Scientist: What surface does this minibinder cover on its target, the bacterial small ribosomal subunit protein bS16?

Colleague: A face of strands, loops and a helix, where arginines and lysines surround aromatic and small polar residues. All structures and binding effects here come from computation, not measurement.

Scientist: The target sequence is: MVRIRLKRVGAKNKPFYRIVVADSRARRDGKCLDEIGTYNPLAKGENVTLDLQKVDLWLSRGAQPTETVASFIRRLRSAAGAAKAQAA

The 90-residue starting binder is: SKDYDLIIDLSYDEEEGIYEANVLVFKDGKEALVNIQLTKRELLLVDAGDEEEIEKQADYIFEENPYNAEVITREDLREILLEVVKKIMQ

Computed backbone of the complex, before any changes:
């Protein structure tokens, strides 16, 4: 099963995460199929980035996000909708 | 009775024998992410209620995530650890 999940890549006292697409059978530090975003728990303000076009692509291919990633996707889609409406 | 909400992602690395949880915590309009990694032995000790192991793991996780003190207490984190272990053991 192909998942979209958080992968911790930061140092001990500097947590930082990539949002990756990976086969669920792969090792957690193994090769990823794609890297589509970041999560920085130390950031003040916007702490998630996601390439929403890649999100749409991988979801269409049957990739399953974890619940935390799903919440990030919803958050960023909501923010994108609000920014578009405001700019119009 | 808890004053926080959780989203819990669980995974298991068979090759290294590590149970991992990424826990998104919402408390008082603030957000934290707690990463928990346990060996099978650590998992079983916490599940059995071994207080020394529970406190050791809670301390380690709290110190590894410096943003925790801005959002959750050490006691919150202890309770989150226990909830994660229960969820793994289901």
């Amino acid at each position: 099963m192909v998942r979209i999940r958080l992968k911790r890549v930061g140092a001990k006292n500097k947590p930082f995460y990539r949002i990756v697409v990976a086969d669920s059978r792969a090792r957690r530090d193994g090769k990823c199929l794609d890297e589509i975003g970041t999560y920085n728990p130390l950031a003040k303000g916007e702490n998630v980035t996601l390439d929403l076009q890649k999100v749409d692509l991988w979801l269409s291919r049957g990739a399953q996000p974890t619940e935390t990633v799903a919440s990030f996707i919803r958050r960023l889609r909501s923010a994108a909708g609000a920014a578009k409406a405001q700019a119009a | 009775s808890k004053d926080y909400d959780l989203i819990i992602d669980l995974s298991y690395d068979e090759e290294e024998g590590i149970y991992e949880a990424n826990v998104l915590v919402f408390k008082d309009g603030k957000e934290a992410l707690v990463n928990i990694q346990l060996t099978k032995r650590e998992l079983l000790l916490v599940d059995a209620g071994d207080e020394e192991e529970i406190e050791k793991q809670a301390d380690y996780i709290f110190e590894e995530n410096p943003y925790n003190a801005e959002v959750i207490t050490r006691e919150d984190l202890r309770e989150i650890l226990l909830e994660v272990v229960k969820k793994i053991m289901q």

How do they meet?

Colleague: Binder Asp9 hydrogen bonds to target Thr66 and Thr68 and the backbone of target Glu67 and Thr68. Binder Leu24 and Leu33 rest on target aromatic rings, and several binder acids form salt bridges. Each trial makes swaps in the template, the best binder so far, and is compared with it.

Scientist: What comes of Asp9 to Ala, Asp13 to Arg, Glu15 to Asp and Leu33 to His?

Colleague: The design ranks far lower, with no reliable pose. Alanine cannot make Asp9's side-chain hydrogen bonds, and Arg13 puts a positive charge where an acid paired with target Arg28. Either could hurt, but no swap is isolated.

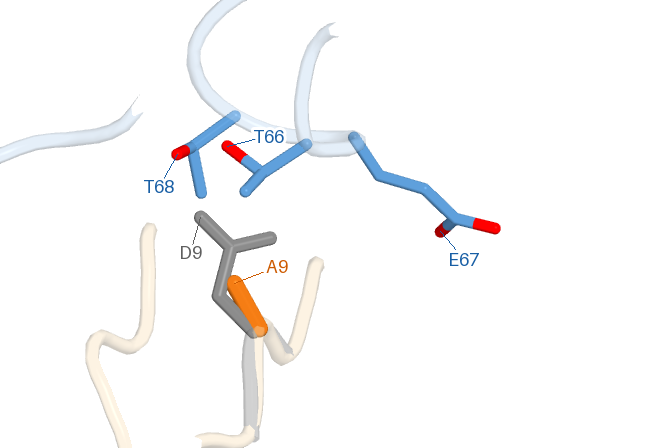
Asp9 to Ala, laid onto the template's pose near target Thr66, Glu67 and Thr68, with the old side chain gray, the new orange and target residues blue. Only one of the repeated predictions is pictured each time, with dashes for its possible hydrogen bonds; some don't hold up in repeat predictions, and the text doesn't count them.

Scientist: And Ile7 to Val, Asp9 to His, Gln37 to Asn and Pro66 to Asp?

Colleague: Predicted affinity decreases sharply, and the binder's placement is uncertain. Histidine probably fits Asp9's polar niche poorly, while the shorter Asn37 may miss the hydrogen bond to target Arg28.

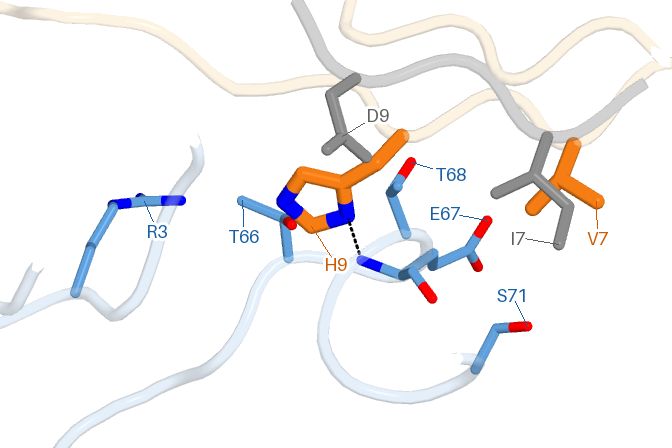
Asp9 to His and Ile7 to Val beside target Thr66, Glu67 and Thr68.

Scientist: How about Ile7 to Tyr, Glu15 to Ser and Leu24 to Trp?

Colleague: That ranks far worse, without a trustworthy pose. In the template, Ile7 lies against target Glu67 and Thr68, and Leu24 against target Phe72. Large rings may crowd that helix, and serine gives up the salt bridge to target Arg27.

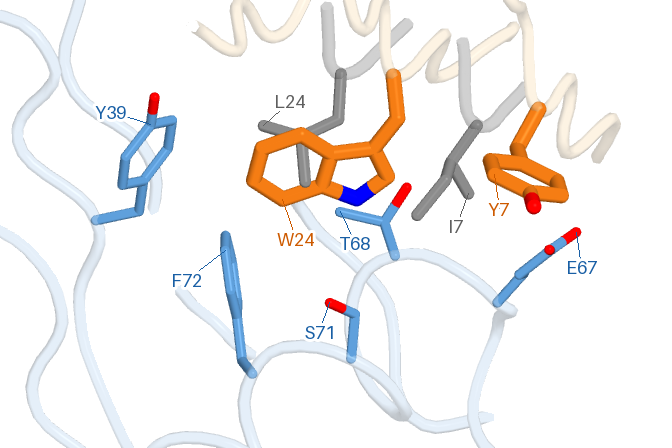
Leu24 to Trp and Ile7 to Tyr near target Glu67, Thr68 and Phe72.

Scientist: What about Glu20 to Asp, Asn22 to Arg and Glu64 to Gln?

Colleague: It ranks far lower, and the new contacts are unclear. Gln64 cannot keep the salt bridge to target Arg8, and Arg22 adds positive charge facing a basic surface, so electrostatics is a plausible cause.

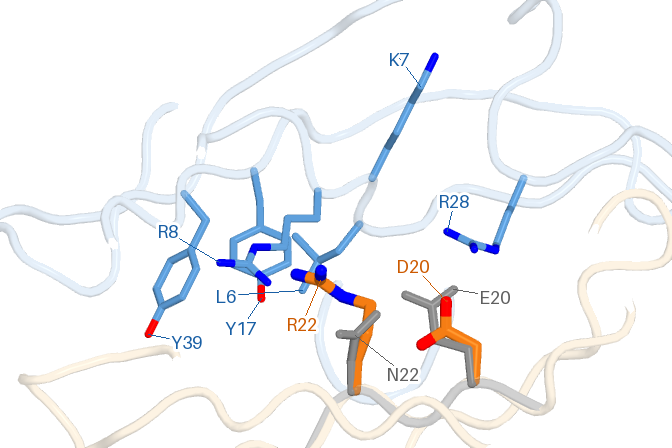
Asn22 to Arg and Glu20 to Asp, laid onto the template's pose near target Leu6, Tyr17 and Arg28.

Scientist: Suppose the only swap is Asn22 to Trp?

Colleague: The modelled interface deteriorates. Asn22 only grazes the target, whereas tryptophan packs against target Tyr17. But binder Ile7 loses target Thr68, and binder Asp9 loses its hydrogen bond to target Thr66 while gaining contact with target Glu67. The ring seems to disturb the neighboring strand.

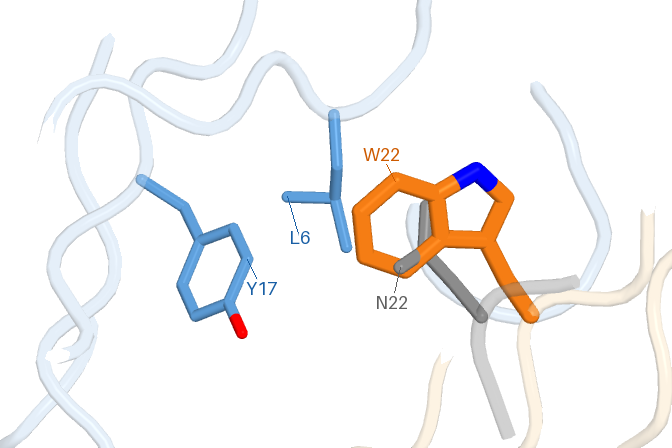
Asn22 to Trp beside target Leu6 and Tyr17.

Scientist: And Ile7 to Asp alone?

Colleague: Predicted affinity decreases greatly, and no dependable pose emerges. A hydrophobic side chain resting on target Glu67 and Thr68 becomes an acid, probably sacrificing packing and repelling that glutamate.

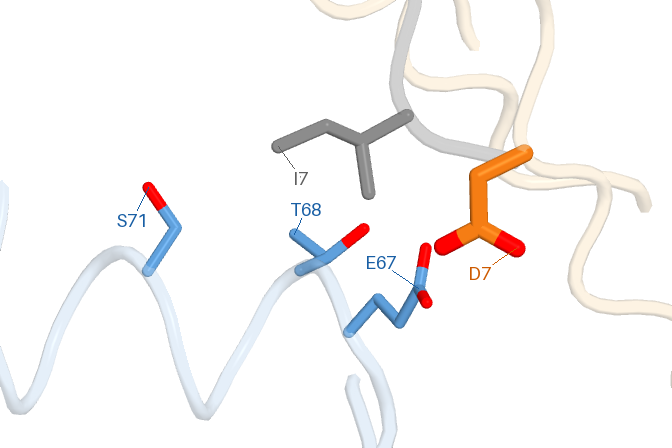
Ile7 to Asp near target Glu67, Thr68 and Ser71.

Scientist: How does Ile7 to Leu fare with Asp13 to Gln, Leu24 to Ile and Gln37 to Phe?

Colleague: The combination ranks far worse and cannot be placed reliably. It removes Asp13's salt bridge and Gln37's hydrogen bond, both to target Arg28. That may matter, though the two conservative swaps could also contribute.

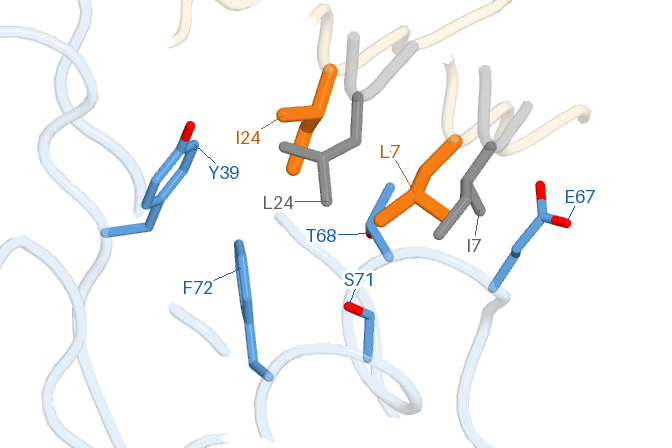
Leu24 to Ile and Ile7 to Leu near target Glu67, Thr68 and Phe72.

Scientist: What follows from Ile18 to Glu, Ala32 to Ile and Glu64 to Trp?

Colleague: The modelled interface deteriorates badly, leaving the pose in doubt. Ile18 and Ala32 hardly reach the target, while Glu64 pairs with target Arg8 and lies against target Lys12. Trading that acid for a bulky ring is a reasonable suspect.

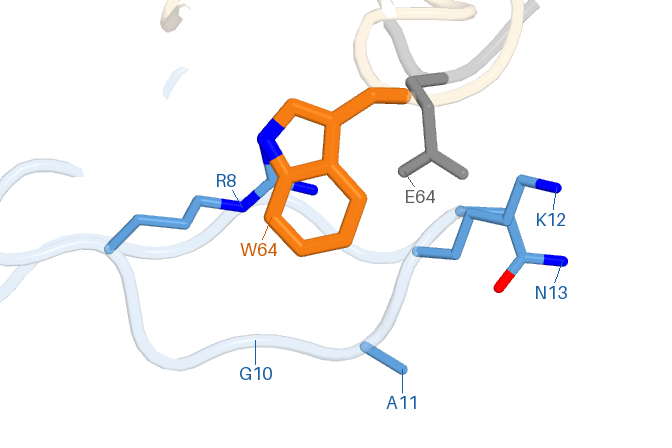
Glu64 to Trp beside target Arg8, Lys12 and Asn13.

Scientist: And Asp9 to Leu, Glu64 to Asp and Tyr67 to Gln?

Colleague: This trial ranks far lower, with no settled pose. Leucine cannot supply Asp9's hydrogen bonds, Asp64 has less reach toward target Arg8, and Gln67 lacks the ring that covered target Pro15 and Leu42. Their effects cannot be separated.

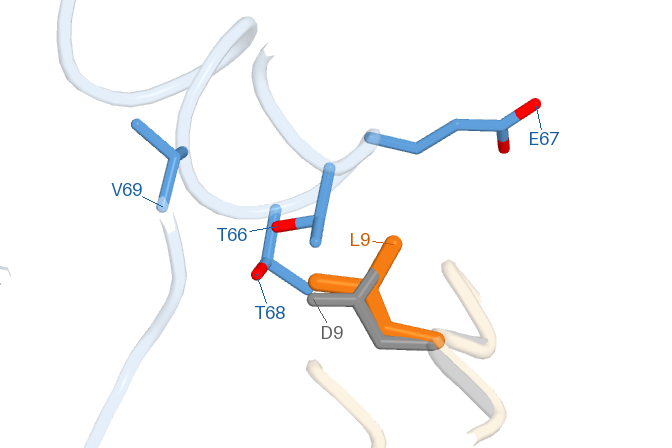
Asp9 to Leu, laid onto the template's pose near target Thr66, Glu67 and Thr68.

Scientist: What does Ser11 to Glu do?

Colleague: It ranks higher and becomes the template. Serine, on the binder's first strand, has no lasting target contact. The longer, negative glutamate forms a salt bridge with target Arg3, which likely explains the gain.

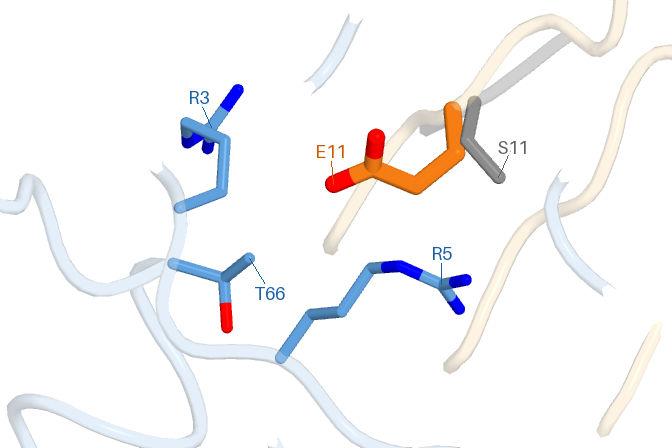
Ser11 to Glu near target Arg3, Arg5 and Thr66.

Scientist: How about Asp3 to Asn, Leu33 to Ile and Asn65 to Asp?

Colleague: Predicted affinity increases, and all three carry forward. Asn65 only brushed target Arg8; aspartate forms a salt bridge with it and touches target Pro15. Ile33 keeps target Tyr17 and Tyr39 while trading target Leu6 for Pro41. Binder Glu64 also gains a backbone hydrogen bond with target Asn13. Position 3 has no steady contact, so the other swaps probably matter more.

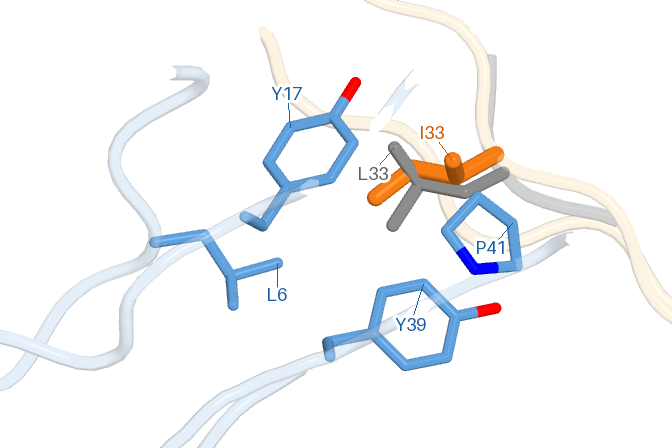
Leu33 to Ile among target Leu6, Tyr17, Tyr39 and Pro41.

Scientist: What about Glu31 to Trp, Ile33 to Arg and Pro66 to Thr?

Colleague: That ranks far worse, and its pose is unreliable. Tryptophan cannot reproduce Glu31's network with target Tyr39, Asn47 and Arg75, and Arg33 would bring charge into a largely hydrophobic patch. Both look costly.

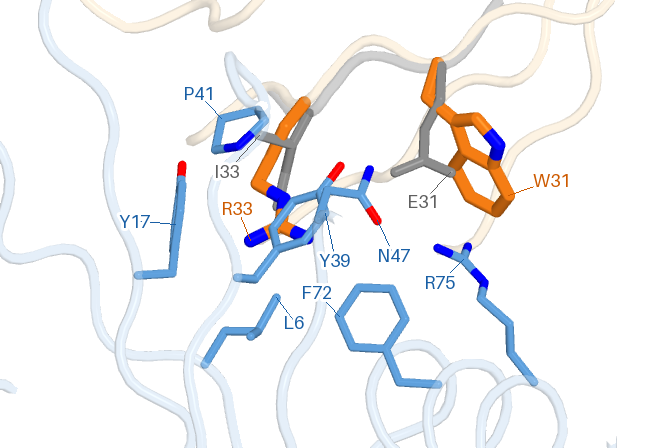
Ile33 to Arg and Glu31 to Trp, laid onto the template's pose near target Tyr17, Tyr39 and Arg75.

Scientist: And Glu15 to Ala, Leu24 to Ile, Glu31 to Asn and Gln37 to Met?

Colleague: Predicted affinity decreases steeply, with no credible placement. Asn31 lacks the charge to pair with target Arg75. Isoleucine branches nearer the backbone than Leu24 and may fit less well against target Tyr39, Thr68 and Phe72.

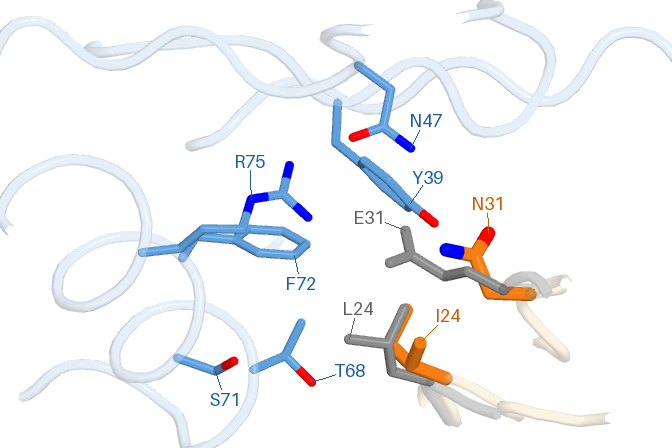
Leu24 to Ile and Glu31 to Asn near target Tyr39, Phe72 and Arg75.

Scientist: What happens with Glu11 to Gln, Ile18 to Asp and Asn35 to Lys?

Colleague: The design ranks far lower, its contacts unresolved. Gln11 forfeits the salt bridge to target Arg3, and Lys35 may repel target Arg8, which the asparagine rested against.

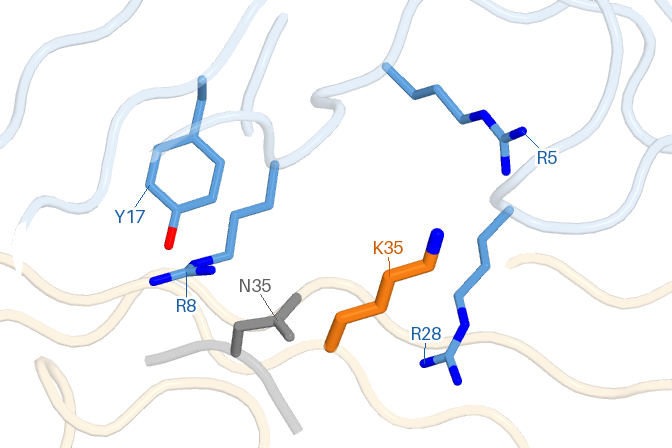
Asn35 to Lys near target Arg5, Arg8, Tyr17 and Arg28.

Scientist: Suppose the swaps are Lys30 to Arg, Ile33 to Leu and Asp65 to Asn?

Colleague: The modelled interface deteriorates. Asn65 holds target Arg8 by a hydrogen bond instead of a salt bridge and loses target Pro15, while Leu33 trades target Pro41 back for Leu6. Position 30 makes no steady contact, so this reversal supports Ile33, Asp65 or both.

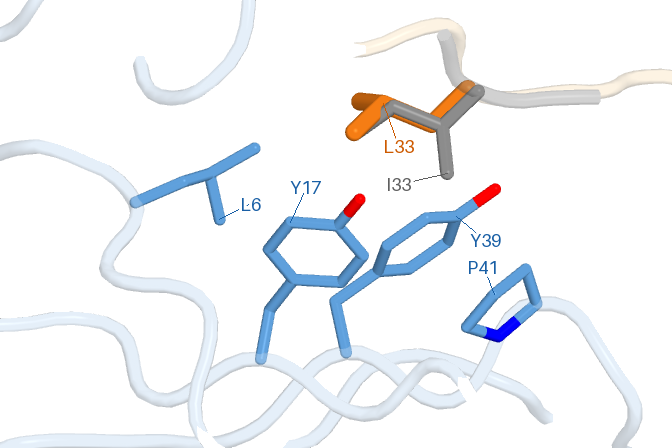
Ile33 to Leu among target Leu6, Tyr17, Tyr39 and Pro41.

Scientist: And Glu15 to Lys, Glu16 to Asn and Asp65 to Glu?

Colleague: It ranks lower. Glu65 still pairs with target Arg8 but leaves target Pro15, and Asn16 drops a salt bridge to target Arg27. Lys15 trades contact with that arginine for a hydrogen bond to target Arg28's backbone, which apparently does not compensate.

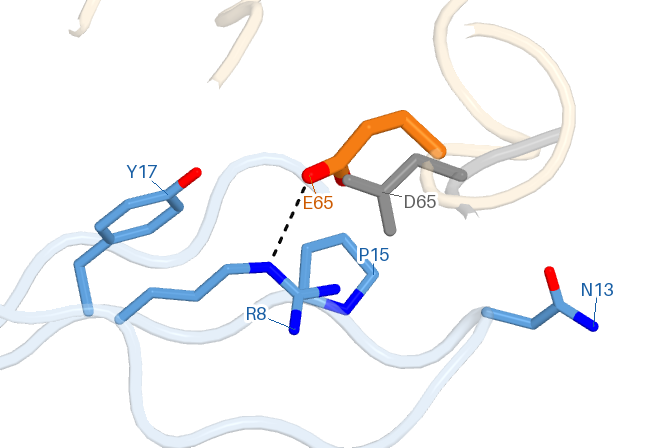
Asp65 to Glu beside target Arg8 and Pro15.

Scientist: What comes of Ile7 to Leu, Glu11 to Phe, Glu15 to Tyr and Val46 to Ile?

Colleague: The modelled interface improves, making this the template. Phe11 gives up the salt bridge to target Arg3 and lies against target Arg5 and Thr66. Leu7 and Tyr15 keep their predecessors' partners, and Ile46 has none. Elsewhere, binder Glu16 pairs with target Arg28, and binder Asn22 hydrogen bonds to target Leu6's backbone. Aromatic rings often pack well against arginine, but no single swap can take the credit.

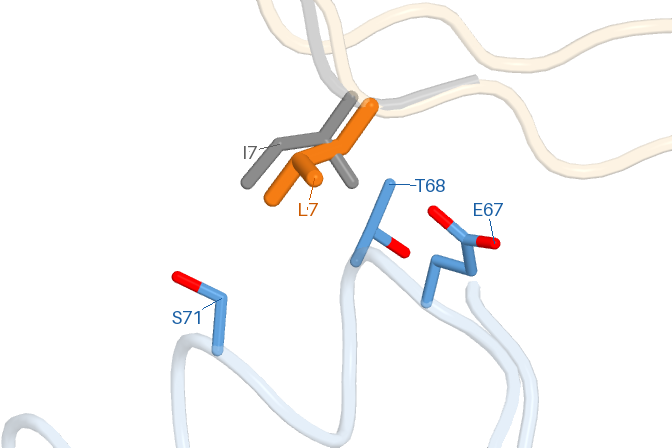
Ile7 to Leu near target Glu67, Thr68 and Ser71.

Scientist: How does Phe11 to Glu fare alone?

Colleague: It ranks about the same, so the template keeps Phe11. Glutamate regains target Arg3 and still touches target Arg5, but binder Glu20, Asn22 and Asn35 lose contacts with target Arg5, Leu6 and Arg8, respectively. These changes may cancel, and Phe11 alone seems not to explain the preceding gain.

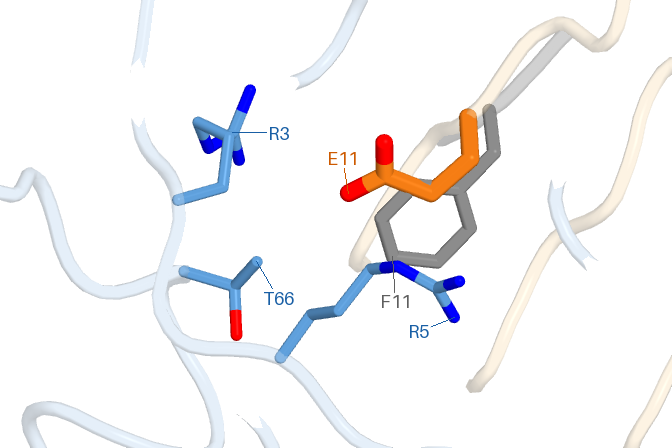
Phe11 to Glu near target Arg3, Arg5 and Thr66.

Scientist: What about Tyr15 to Glu, Gln57 to Glu and Asp65 to Asn?

Colleague: Predicted affinity decreases. Glu15 gains a salt bridge to target Arg27, but Asn65 scarcely reaches target Arg8 and leaves target Pro15. Binder Glu16 loses its salt bridge to target Arg28, and binder Glu64 its backbone bond to target Asn13. Position 57 has no steady contact. Losing Asp65 is a likely cause, though losing Tyr15 may contribute.

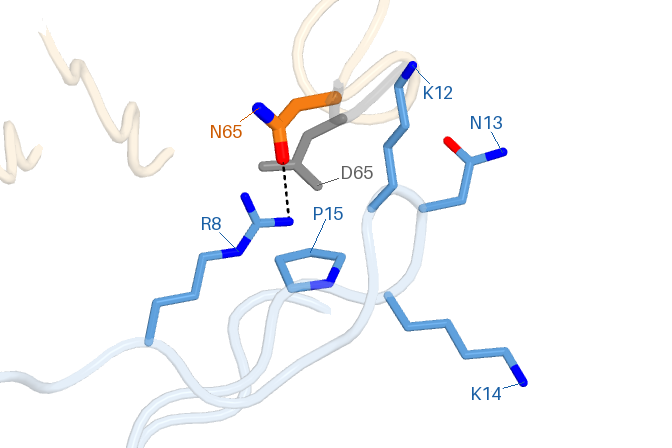
Asp65 to Asn near target Arg8, Asn13 and Pro15.

Scientist: Which design is best overall?

Colleague: The current template, which ranks far higher than the start. It carries Asp3 to Asn, Ile7 to Leu, Ser11 to Phe, Glu15 to Tyr, Leu33 to Ile, Val46 to Ile and Asn65 to Asp.

Its sequence is: SKNYDLLIDLFYDEYEGIYEANVLVFKDGKEAIVNIQLTKRELLLIDAGDEEEIEKQADYIFEEDPYNAEVITREDLREILLEVVKKIMQ

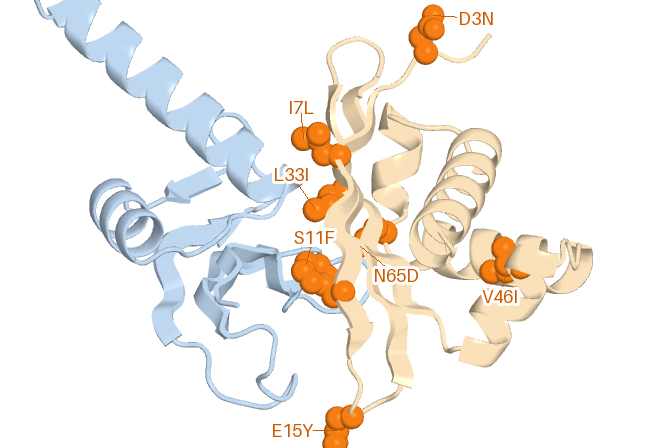
The whole final complex, with the target pale blue, the binder pale orange and side chains that differ from the start as orange spheres.

Scientist: So what does this target want from a binder?

Colleague: The predictions favor moderately sized hydrophobic side chains surrounded by well-placed acids. On the binder, that means Leu or Ile at position 7 against target Glu67 and Thr68, Leu24 against target Tyr39 and Phe72, and Ile33 against target Tyr17, Tyr39 and Pro41. The favored acids are Asp9 at target Thr66 and Thr68, Glu31 at target Arg75, and Glu64 and Asp65 at target Arg8. Binder Tyr15 covers target Arg27, binder Tyr67 covers target Pro15, Pro41 and Leu42, and position 11 accepts Phe or Glu.

The predictions disfavor Asp at binder position 7 and Trp at 22. Less certainly, because those swaps come in groups, they argue against replacing Asp9, Leu24 or the other favored acids, and against putting positive charge on the strands facing this basic surface.